The target is methylated-DNA--protein-cysteine methyltransferase; the sequence shown may be one domain of it.

Target sequence: MRTEYIDAVLRIAALIPSGRVLAYGDVAEMINNGGPRPIGSVMSHYGDQVPWWRVLRASGRPPEGHDERALAQYRLEQTPLRGKTSGEDSSWRVDIVQARWQPDEQSWLEIDRIADSLEPAVRVLSEPDDLMGS

Starting binder, a nanobody: QVQLVEYGGGSVQAGGYLRLSCVASGSISSFNTVGWYRQAPGKERELVASIFNSVFPSYADSVKGRFTISRDNAKNTVYLQMNSLKPEDTAVYYCAAISRRRPVEIYWGQGTQVTVSS

Folding the sequences together gives this model.
């Protein structure tokens, strides 16, 4: 996995405001490079230094294995949740429709800068899979 | 048990400044996220600012550019610097933090009153 791609994903994750989220596919669309699976891989291996709970599965579930830690962060940030968040049989998820970040103009300028840093500067990454995207 | 205590509340005229402190009974480094909330009379408690790992602050729109959250592990303290205060900032301010270790819970302070006179 390319260092520039990892950095771009983590930089996007770092832009997400408290109380807002993006799905893996949202991040992939913002950087216009690949699909949601590489985003999930970056977050799983490198995401612990950034507000990682703000990037999650399209279902509204946090990254696998982090439910308890993510829930505390969502509650602190007052992120919109659905379902039962307490008791032995909790079934919560983020209400992604309400919680999805809608970047303002300033944020979109920064997102575009990050995405542009991947193209076309990565000649060693001209493998067919990378060029096909998604 | 972990306890959080807020300091630095008080009364100030509009346009003034205050600096709130949140001190933990244990090490503040035991918490990965620390936040400041406020609650005005008759209103719901709202998140004002938070900081993850001392590096990733976030702010409510109503305080952006006026308030700064920071964390000083050497002094075992999280600060909220409040500049250009407005009467609308009048509230009880609470510190909250998430423990890095189990149990993963949110710990709350008792609150400190901030009053801004017009």
């Amino acid at each position: 996995m390319r260092t520039e791609y990892i950095d771009a994903v983590l930089r996007i994750a770092a832009l997400i405001p408290s109380g807002r989220v993006l799905a893996y596919g949202d991040v992939a669309e913002m950087i216009n490079n690949g699909g949601p699976r590489p985003i999930g891989s970056v977050m799983s291996h490198y995401g612990d230094q950034v507000p990682w709970w703000r990037v999650l599965r399209a279902s509204g579930r946090p990254p696998e294995g982090h439910d308890e830690r993510a829930l505390a962060q969502y509650r602190l940030e007052q992120t919109p949740l659905r379902g039962k968040t307490s008791g032995e049989d909790s079934s919560w998820r983020v209400d992604i429709v309400q919680a999805r970040w809608q970047p303002d103009e300033q944020s979109w300028l920064e997102i575009d800068r990050i995405a542009d840093s991947l193209e076309p500067a990565v000649r060693v990454l001209s493998e067919p899979d990378d060029l096909m995207g998604s | 048990q972990v306890q959080l205590v807020e300091y630095g509340g008080g009364s100030v005229q509009a346009g003034g400044y205050l600096r709130l402190s949140c001190v933990a009974s244990g090490s503040i480094s035991s918490f990965n996220t620390v936040g400041w909330y406020r609650q005005a009379p008759g209103k719901e408690r709202e998140l004002v600012a938070s900081i993850f790992n001392s590096v990733f602050p976030s702010y409510a729109d109503s305080v952006k550019g006026r308030f700064t959250i920071s964390r000083d592990n050497a002094k075992n303290t999280v600060y909220l610097q409040m500049n250009s205060l407005k009467p609308e900032d009048t509230a009880v301010y609470y510190c909250a933090a998430i423990s890095r270790r189990r149990p993963v819970e949110i710990y709350w302070g008792q609150g400190t009153q901030v009053t801004v006179s017009s």

Every effect described here rests on how a structure prediction model rates the interface, not on a laboratory measurement. Residues are numbered sequentially along each chain as shown.

Trial 1 is the substitution I106S. The modelled interface deteriorates severely, and the running best remains the starting design. Ile106, in CDR3, rests against Arg75 and Leu76 on a target helix. With Ser106 the model no longer places the binder with confidence, so no new contacts can be read. Serine is smaller and polar, and probably cannot replace the greasy surface that isoleucine offers Leu76.

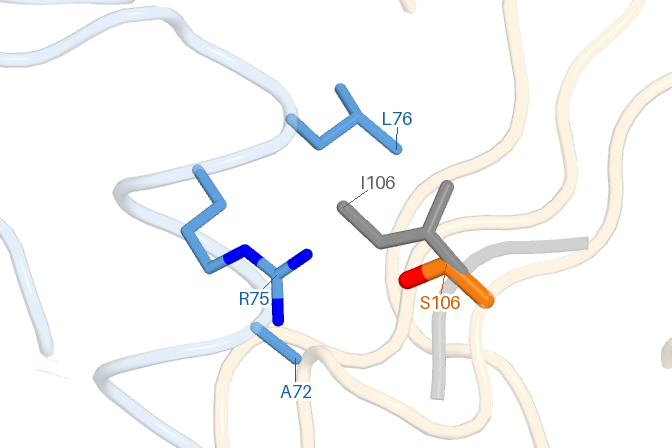
I106S laid onto the earlier design's pose, with the old side chain gray, the new one orange, and target residues Ala72, Arg75 and Leu76 blue. In every panel, a dashed line is a polar contact in that particular model; some don't hold up in repeat predictions, and the text doesn't count them.

Trial 2 combines F56Y + P57T + I106L. Together they are predicted to boost binding, and all three carry forward. Position 56, in CDR2, keeps its packing on the target's Ala14, Val50 and Pro51, and position 106 still covers Arg75 and Leu76. Residue 57 has no steady target contact before or after. The visible gains lie elsewhere: the side chain of the binder's Asn53 now hydrogen-bonds to both the backbone and side chain of Gln49, and Leu47 reaches Leu76. These added contacts may explain the gain, but the three substitutions cannot be ranked against one another.

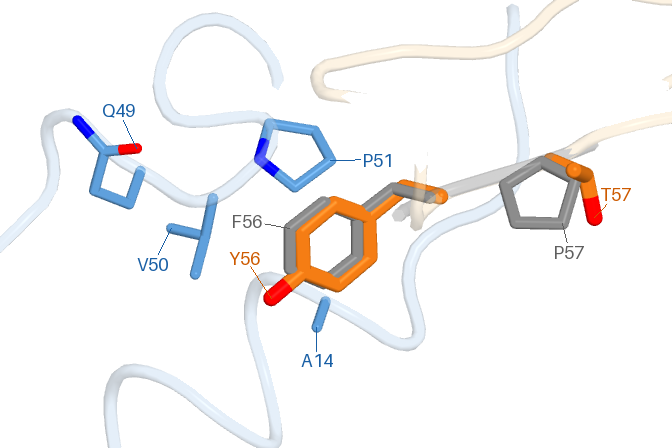
F56Y and P57T in CDR2, near target residues Ala14, Gln49, Val50 and Pro51.

Trial 3 pairs S50G + N53G. Predicted binding is strongly diminished, so neither is kept. Both positions sit in CDR2. Ser50 only grazes Ser18 and Leu76 of the target, whereas Asn53 makes the two hydrogen bonds to Gln49. Glycine has no side chain with which to make them, a likely part of the loss, although the pair does not show how much each change costs. The variant has no dependable predicted pose.

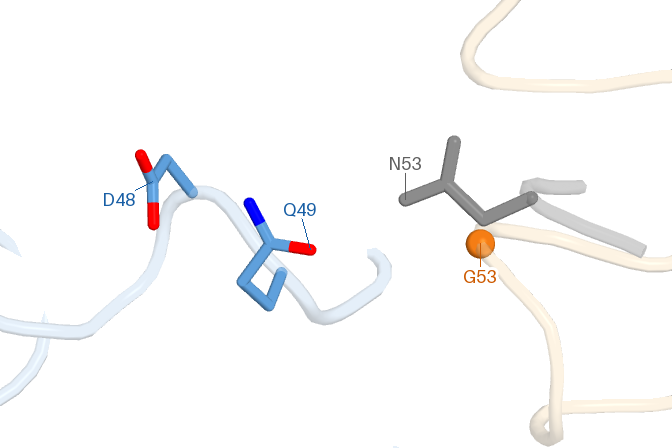
N53G, beside target residues Asp48 and Gln49.

Trial 4 is F52I alone. The modelled interface deteriorates sharply, and Phe52 stays. This CDR2 residue lies against the target's Val50, Pro51 and Trp53. Isoleucine is also hydrophobic, yet the model loses its confident placement of the binder. Greasiness alone therefore seems insufficient here; the flat aromatic ring of phenylalanine probably matters too.

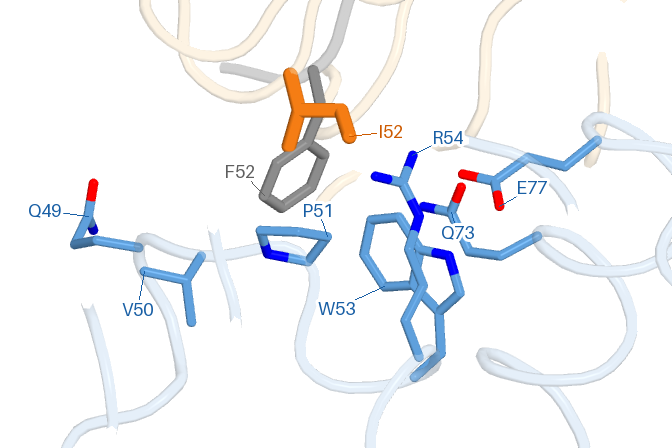
F52I, with target residues Gln49, Val50, Pro51, Trp53, Arg54, Gln73 and Glu77.

Trial 5 joins S50T + I98W. The two are predicted to diminish binding greatly, and the running best is unchanged. Ile98, in CDR3, packs against the target's Ala72, Gln73 and Leu76, while Ser50 sits at the edge of Ser18 and Leu76. Tryptophan is much bulkier than isoleucine and may not fit the same space, but the added methyl group of Thr50 could also contribute. No trustworthy pose emerges to settle the matter.

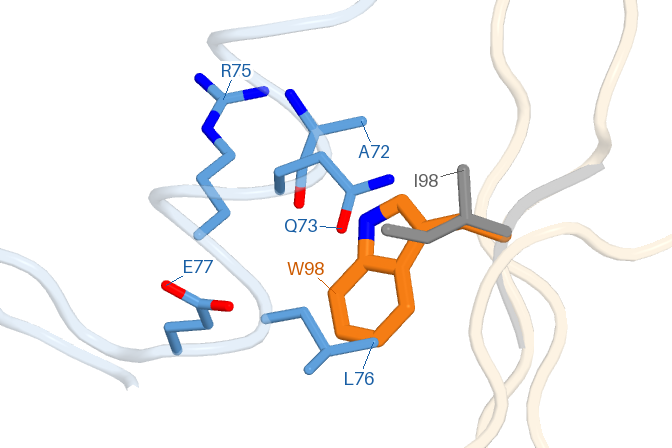
I98W laid onto the earlier design's pose, with target residues Ala72, Gln73, Arg75, Leu76 and Glu77.

Trial 6 brings together S50D + F52S + Y56F. The modelled interface deteriorates heavily, and none of the three is adopted. Ser52 would give up the aromatic surface facing Val50, Pro51 and Trp53, and Asp50 would introduce a charge beside Ser18 and Leu76. Phe56 is the residue of the starting design, where it packs on Ala14, Val50 and Pro51, so it is not incompatible with a confident pose in itself. Loss of the large hydrophobic ring at 52 is a plausible contributor, though the combination cannot prove it.

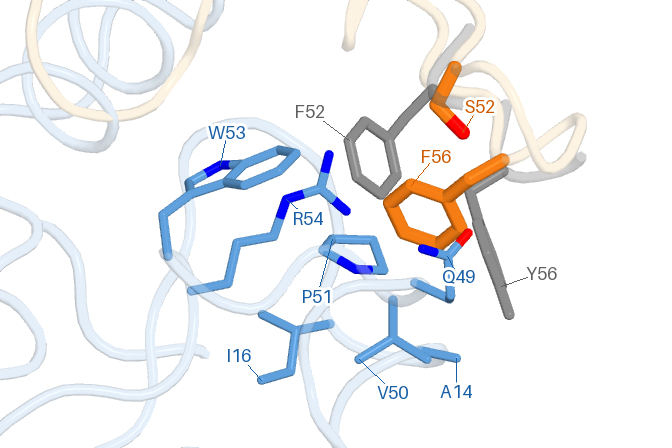
Y56F and F52S laid onto the earlier design's pose, with target residues Ala14, Ile16, Gln49, Val50, Pro51, Trp53 and Arg54.

Trial 7 makes G35R + N53D + S58M. Predicted binding falls by a large margin, and the running best stands. Gly35, in CDR1, lies close to Leu76 with little real contact; Asn53 holds Gln49; Ser58, in CDR2, packs on Ser18 and hydrogen-bonds to its backbone through its side chain. Methionine cannot supply that hydrogen bond, which may be one cost. Arginine at 35 and aspartate at 53 also bring new charges, and the model gives no reliable arrangement from which to divide the blame.

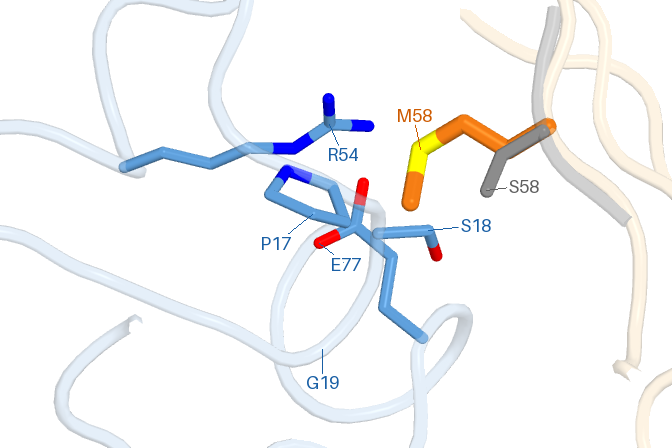
S58M laid onto the earlier design's pose, with target residues Pro17, Ser18, Gly19, Arg54 and Glu77.

Trial 8 couples F52N + S99G. The result is a large predicted loss, and both are dropped. Phe52 covers Val50, Pro51 and Trp53, while Ser99, in CDR3, has only slight contact with the target's Arg69. Asparagine is smaller and polar, so it probably suits the hydrophobic part of this patch poorly. The binder's position is again uncertain, and the effect of Gly99 cannot be separated.

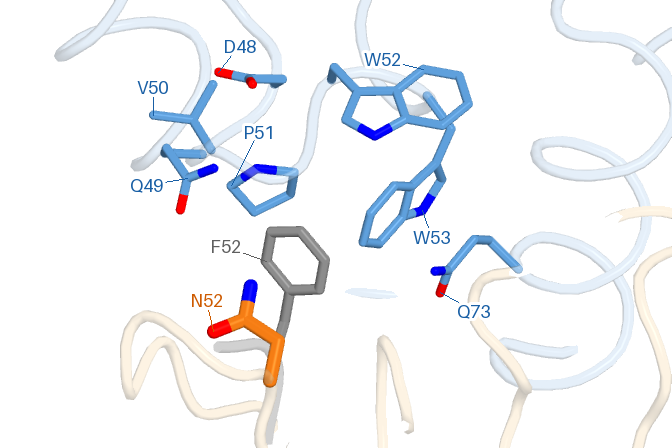
F52N laid onto the earlier design's pose, with target residues Asp48, Gln49, Val50, Pro51, Trp52, Trp53 and Gln73.

Trial 9 comprises S50N + F52H + V104H. The modelled interface becomes much poorer, leaving the running best as it was. Histidine at 52 keeps a ring, but a smaller and more polar one than phenylalanine. Val104, in CDR3, packs on the target's Glu68 and Arg69, and there too histidine is more polar. That shift in polarity may hurt, but with Asn50 also present and no secure pose, no single substitution can be held responsible.

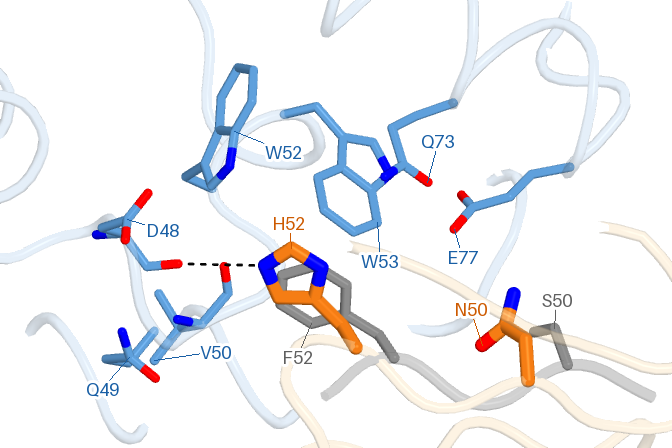
F52H and S50N, near target residues Asp48, Gln49, Val50, Trp52, Trp53, Gln73 and Glu77.

Trial 10 applies N53Q + S99T + R102L. They are predicted to diminish binding, clearly but less drastically than a lost pose would suggest, and are not kept. This time the contacts can be read. Gln53 exchanges both Gln49 hydrogen bonds for one to the backbone of Asp48. In CDR3, Leu102 packs on Arg69 but gives up the salt bridge that Arg102 makes with Glu68, and Thr99 has no steady contact. Tyr56 gains a hydrogen bond to the Gln49 backbone, while Leu106 loses Leu76. The lost polar and hydrophobic contacts plausibly outweigh the gains.

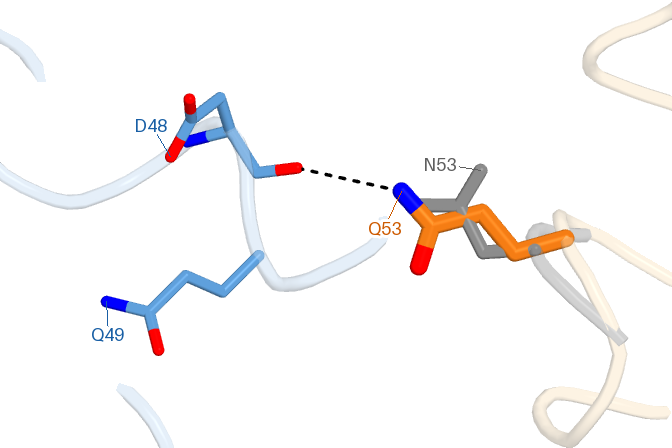
N53Q, beside target residues Asp48 and Gln49.

Trial 11 puts in F52Y + V104S + L106I. The modelled interface deteriorates plainly, and the running best keeps Phe52, Val104 and Leu106. Tyr52 retains the packing on Val50, Pro51 and Trp53 and adds hydrogen bonds to the Asp48 backbone and to Trp52 of the target. Ser104 loses Arg69, whereas Ile106 adds Ala72. Elsewhere, Pro103 gains packing on Arg69, but Asn53 loses its bond to the Gln49 side chain, Leu47 loses Leu76, and the backbone of Arg100 loses a hydrogen bond to Arg69. New hydrogen bonds evidently do not guarantee a better prediction; here the scattered losses may cost more.

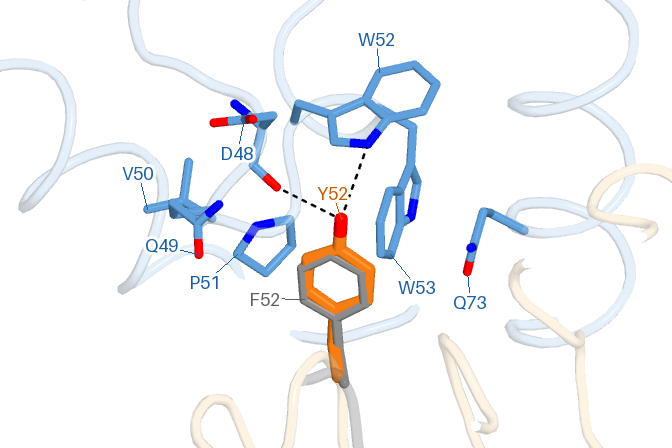
F52Y, with target residues Asp48, Gln49, Val50, Pro51, Trp52, Trp53 and Gln73.

Trial 12 links N32S + R102N. The pair is predicted to boost binding, and both enter the running best. Asn32, in CDR1, hydrogen-bonds to the target's Gln73; Ser32 has only marginal contact with it. Arg102 forms a salt bridge with Glu68 but also sits near Arg69, which carries the same charge; Asn102 touches nothing steadily. Relief of that repulsion may help, and Pro103 now packs on Arg69. Even so, Leu47 loses Leu76 and Arg100 its backbone hydrogen bond to Arg69, so the contacts only partly account for the gain.

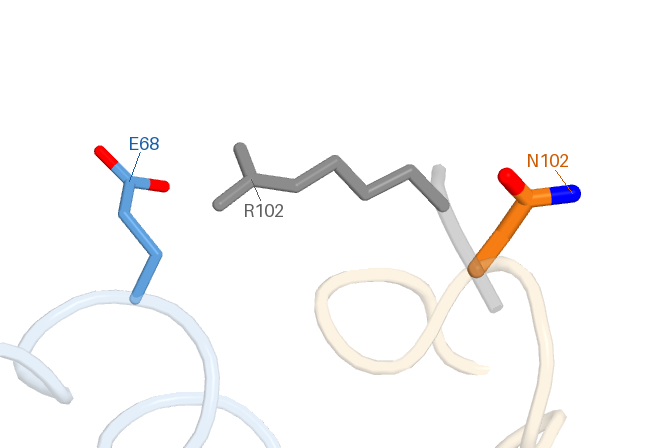
R102N, beside target residue Glu68.

Trial 13 is V104S by itself. Predicted binding drops, and Val104 is retained. Ser104 still packs on Glu68 but no longer on Arg69. With nothing else changed, the loss belongs to this substitution. Serine's smaller, polar side chain probably offers too little hydrophobic surface at this spot.

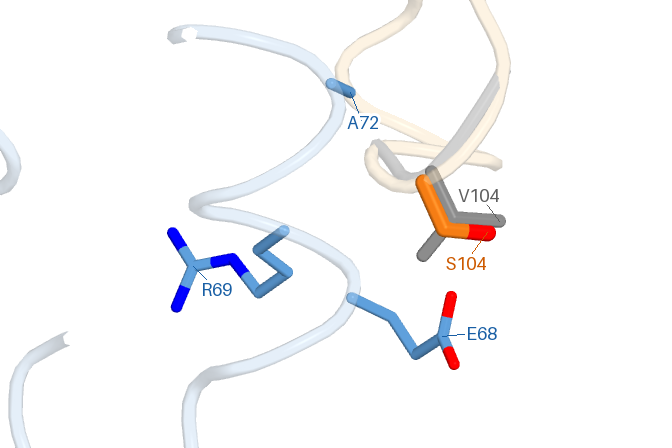
V104S, near target residues Glu68, Arg69 and Ala72.

Trial 14 unites F52M + S58D. The modelled interface suffers a large decline, and neither is carried forward. Phe52 now packs on Gln49 as well as Val50, Pro51 and Trp53, and Ser58 keeps its packing and hydrogen bond at Ser18. Methionine is hydrophobic but not aromatic, which may weaken the fit at 52; Asp58 brings a negative charge. The model cannot place this variant convincingly, so their shares remain unknown.

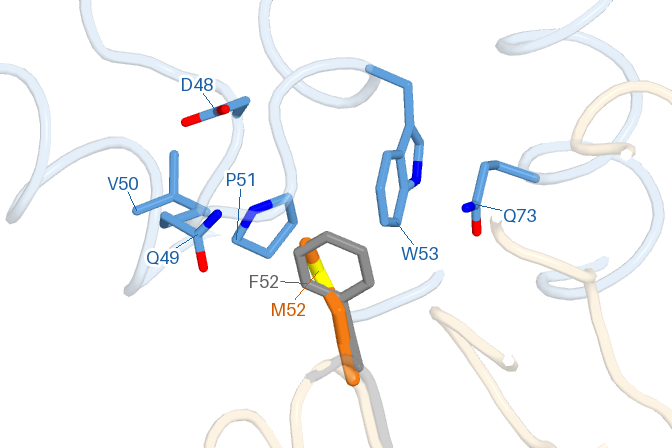
F52M, with target residues Asp48, Gln49, Val50, Pro51, Trp53 and Gln73.

Trial 15 is the single substitution P103D. The modelled interface improves, and Asp103 joins the running best. Pro103, in CDR3, already packs on Arg69. Asp103 keeps that packing and adds a salt bridge to the same residue. Opposite charges meeting here are the likely reason, and because the substitution stands alone, the predicted gain is its own.

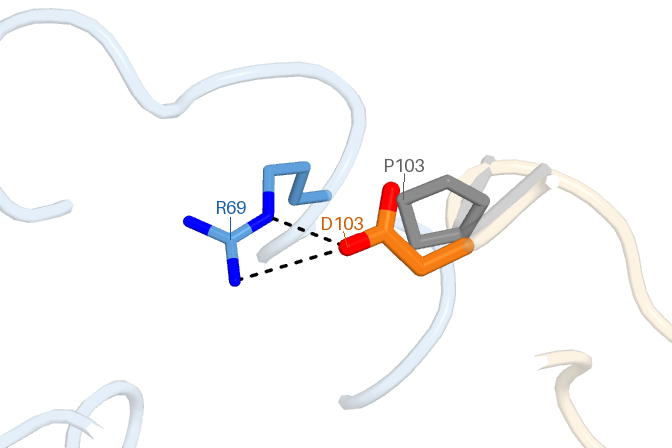
P103D, beside target residue Arg69.

Trial 16 assembles G35A + F52W + D103S. Predicted binding is greatly diminished, and the running best does not change. Ala35 packs on Leu76, and Trp52 keeps all of Phe52's contacts while adding the target's Trp52. Ser103 still packs on Arg69 but, being uncharged, loses the salt bridge. Ser50 also loses its hydrogen bond to Ser18, and Asn53 both of its bonds to Gln49; Tyr56 gains one to the Gln49 backbone. The lost polar contacts may account for part of the drop, but which substitution drives it is unresolved.

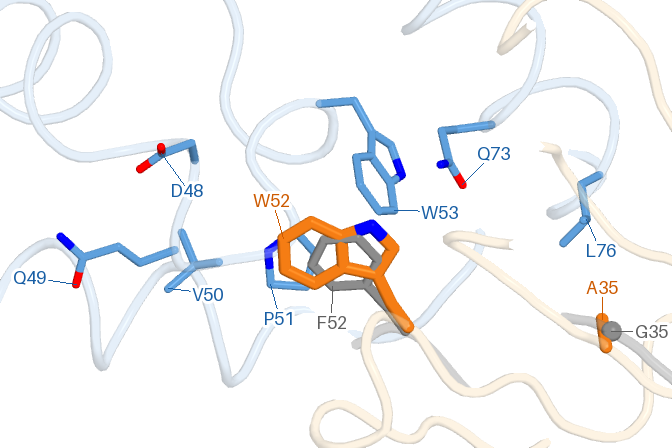
F52W and G35A, with target residues Asp48, Gln49, Val50, Pro51, Trp53, Gln73 and Leu76.

The overall best is therefore the design from trial 15. It carries N32S + F56Y + P57T + R102N + P103D + I106L, and its modelled interface is far better than that of the starting design.

Final binder: QVQLVEYGGGSVQAGGYLRLSCVASGSISSFSTVGWYRQAPGKERELVASIFNSVYTSYADSVKGRFTISRDNAKNTVYLQMNSLKPEDTAVYYCAAISRRNDVELYWGQGTQVTVSS

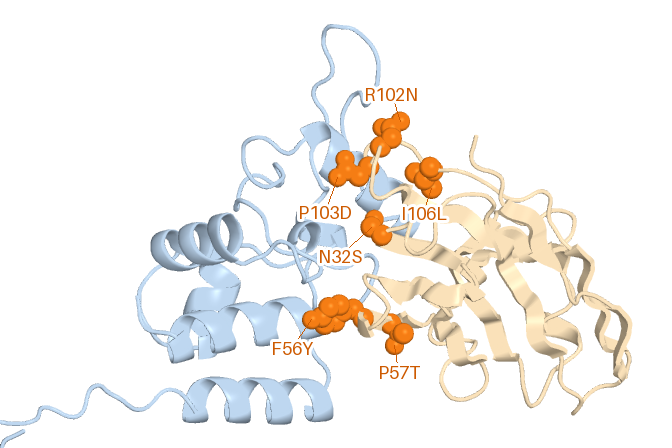
The whole final complex, with the target pale blue, the binder pale orange, and the side chains that differ from the start shown as orange spheres.

For this target, the predictions favor a CDR2 that sets an aromatic ring against Val50, Pro51 and Trp53. Phe52 is the best residue tried: isoleucine fails alone, and every other replacement appears in a combination that does worse. Tyrosine or phenylalanine can pack at 56. Small polar side chains serve nearby: Asn53 for Gln49, and Ser58 for the Ser18 backbone. Ser50 also looks worth keeping, since every variant that changes it does much worse, though always alongside other substitutions.

Along the helix, the predictions favor hydrophobic side chains: Ile98 over Ala72, Gln73 and Leu76, Val104 by Glu68 and Arg69, and leucine or isoleucine at 106 near Leu76. Serine is costly on its own at both 104 and 106; the case against tryptophan at 98 is less certain because it was paired. A negative charge at 103 suits Arg69, the clearest gain from a single substitution. Arginine at 102 seems dispensable despite its salt bridge, although Asn102 was tested only with Ser32. What to avoid, then, is polar replacement of the hydrophobic contacts, loss of the hydrogen bonds to Gln49 and Ser18, and the assumption that one more contact must mean stronger predicted binding.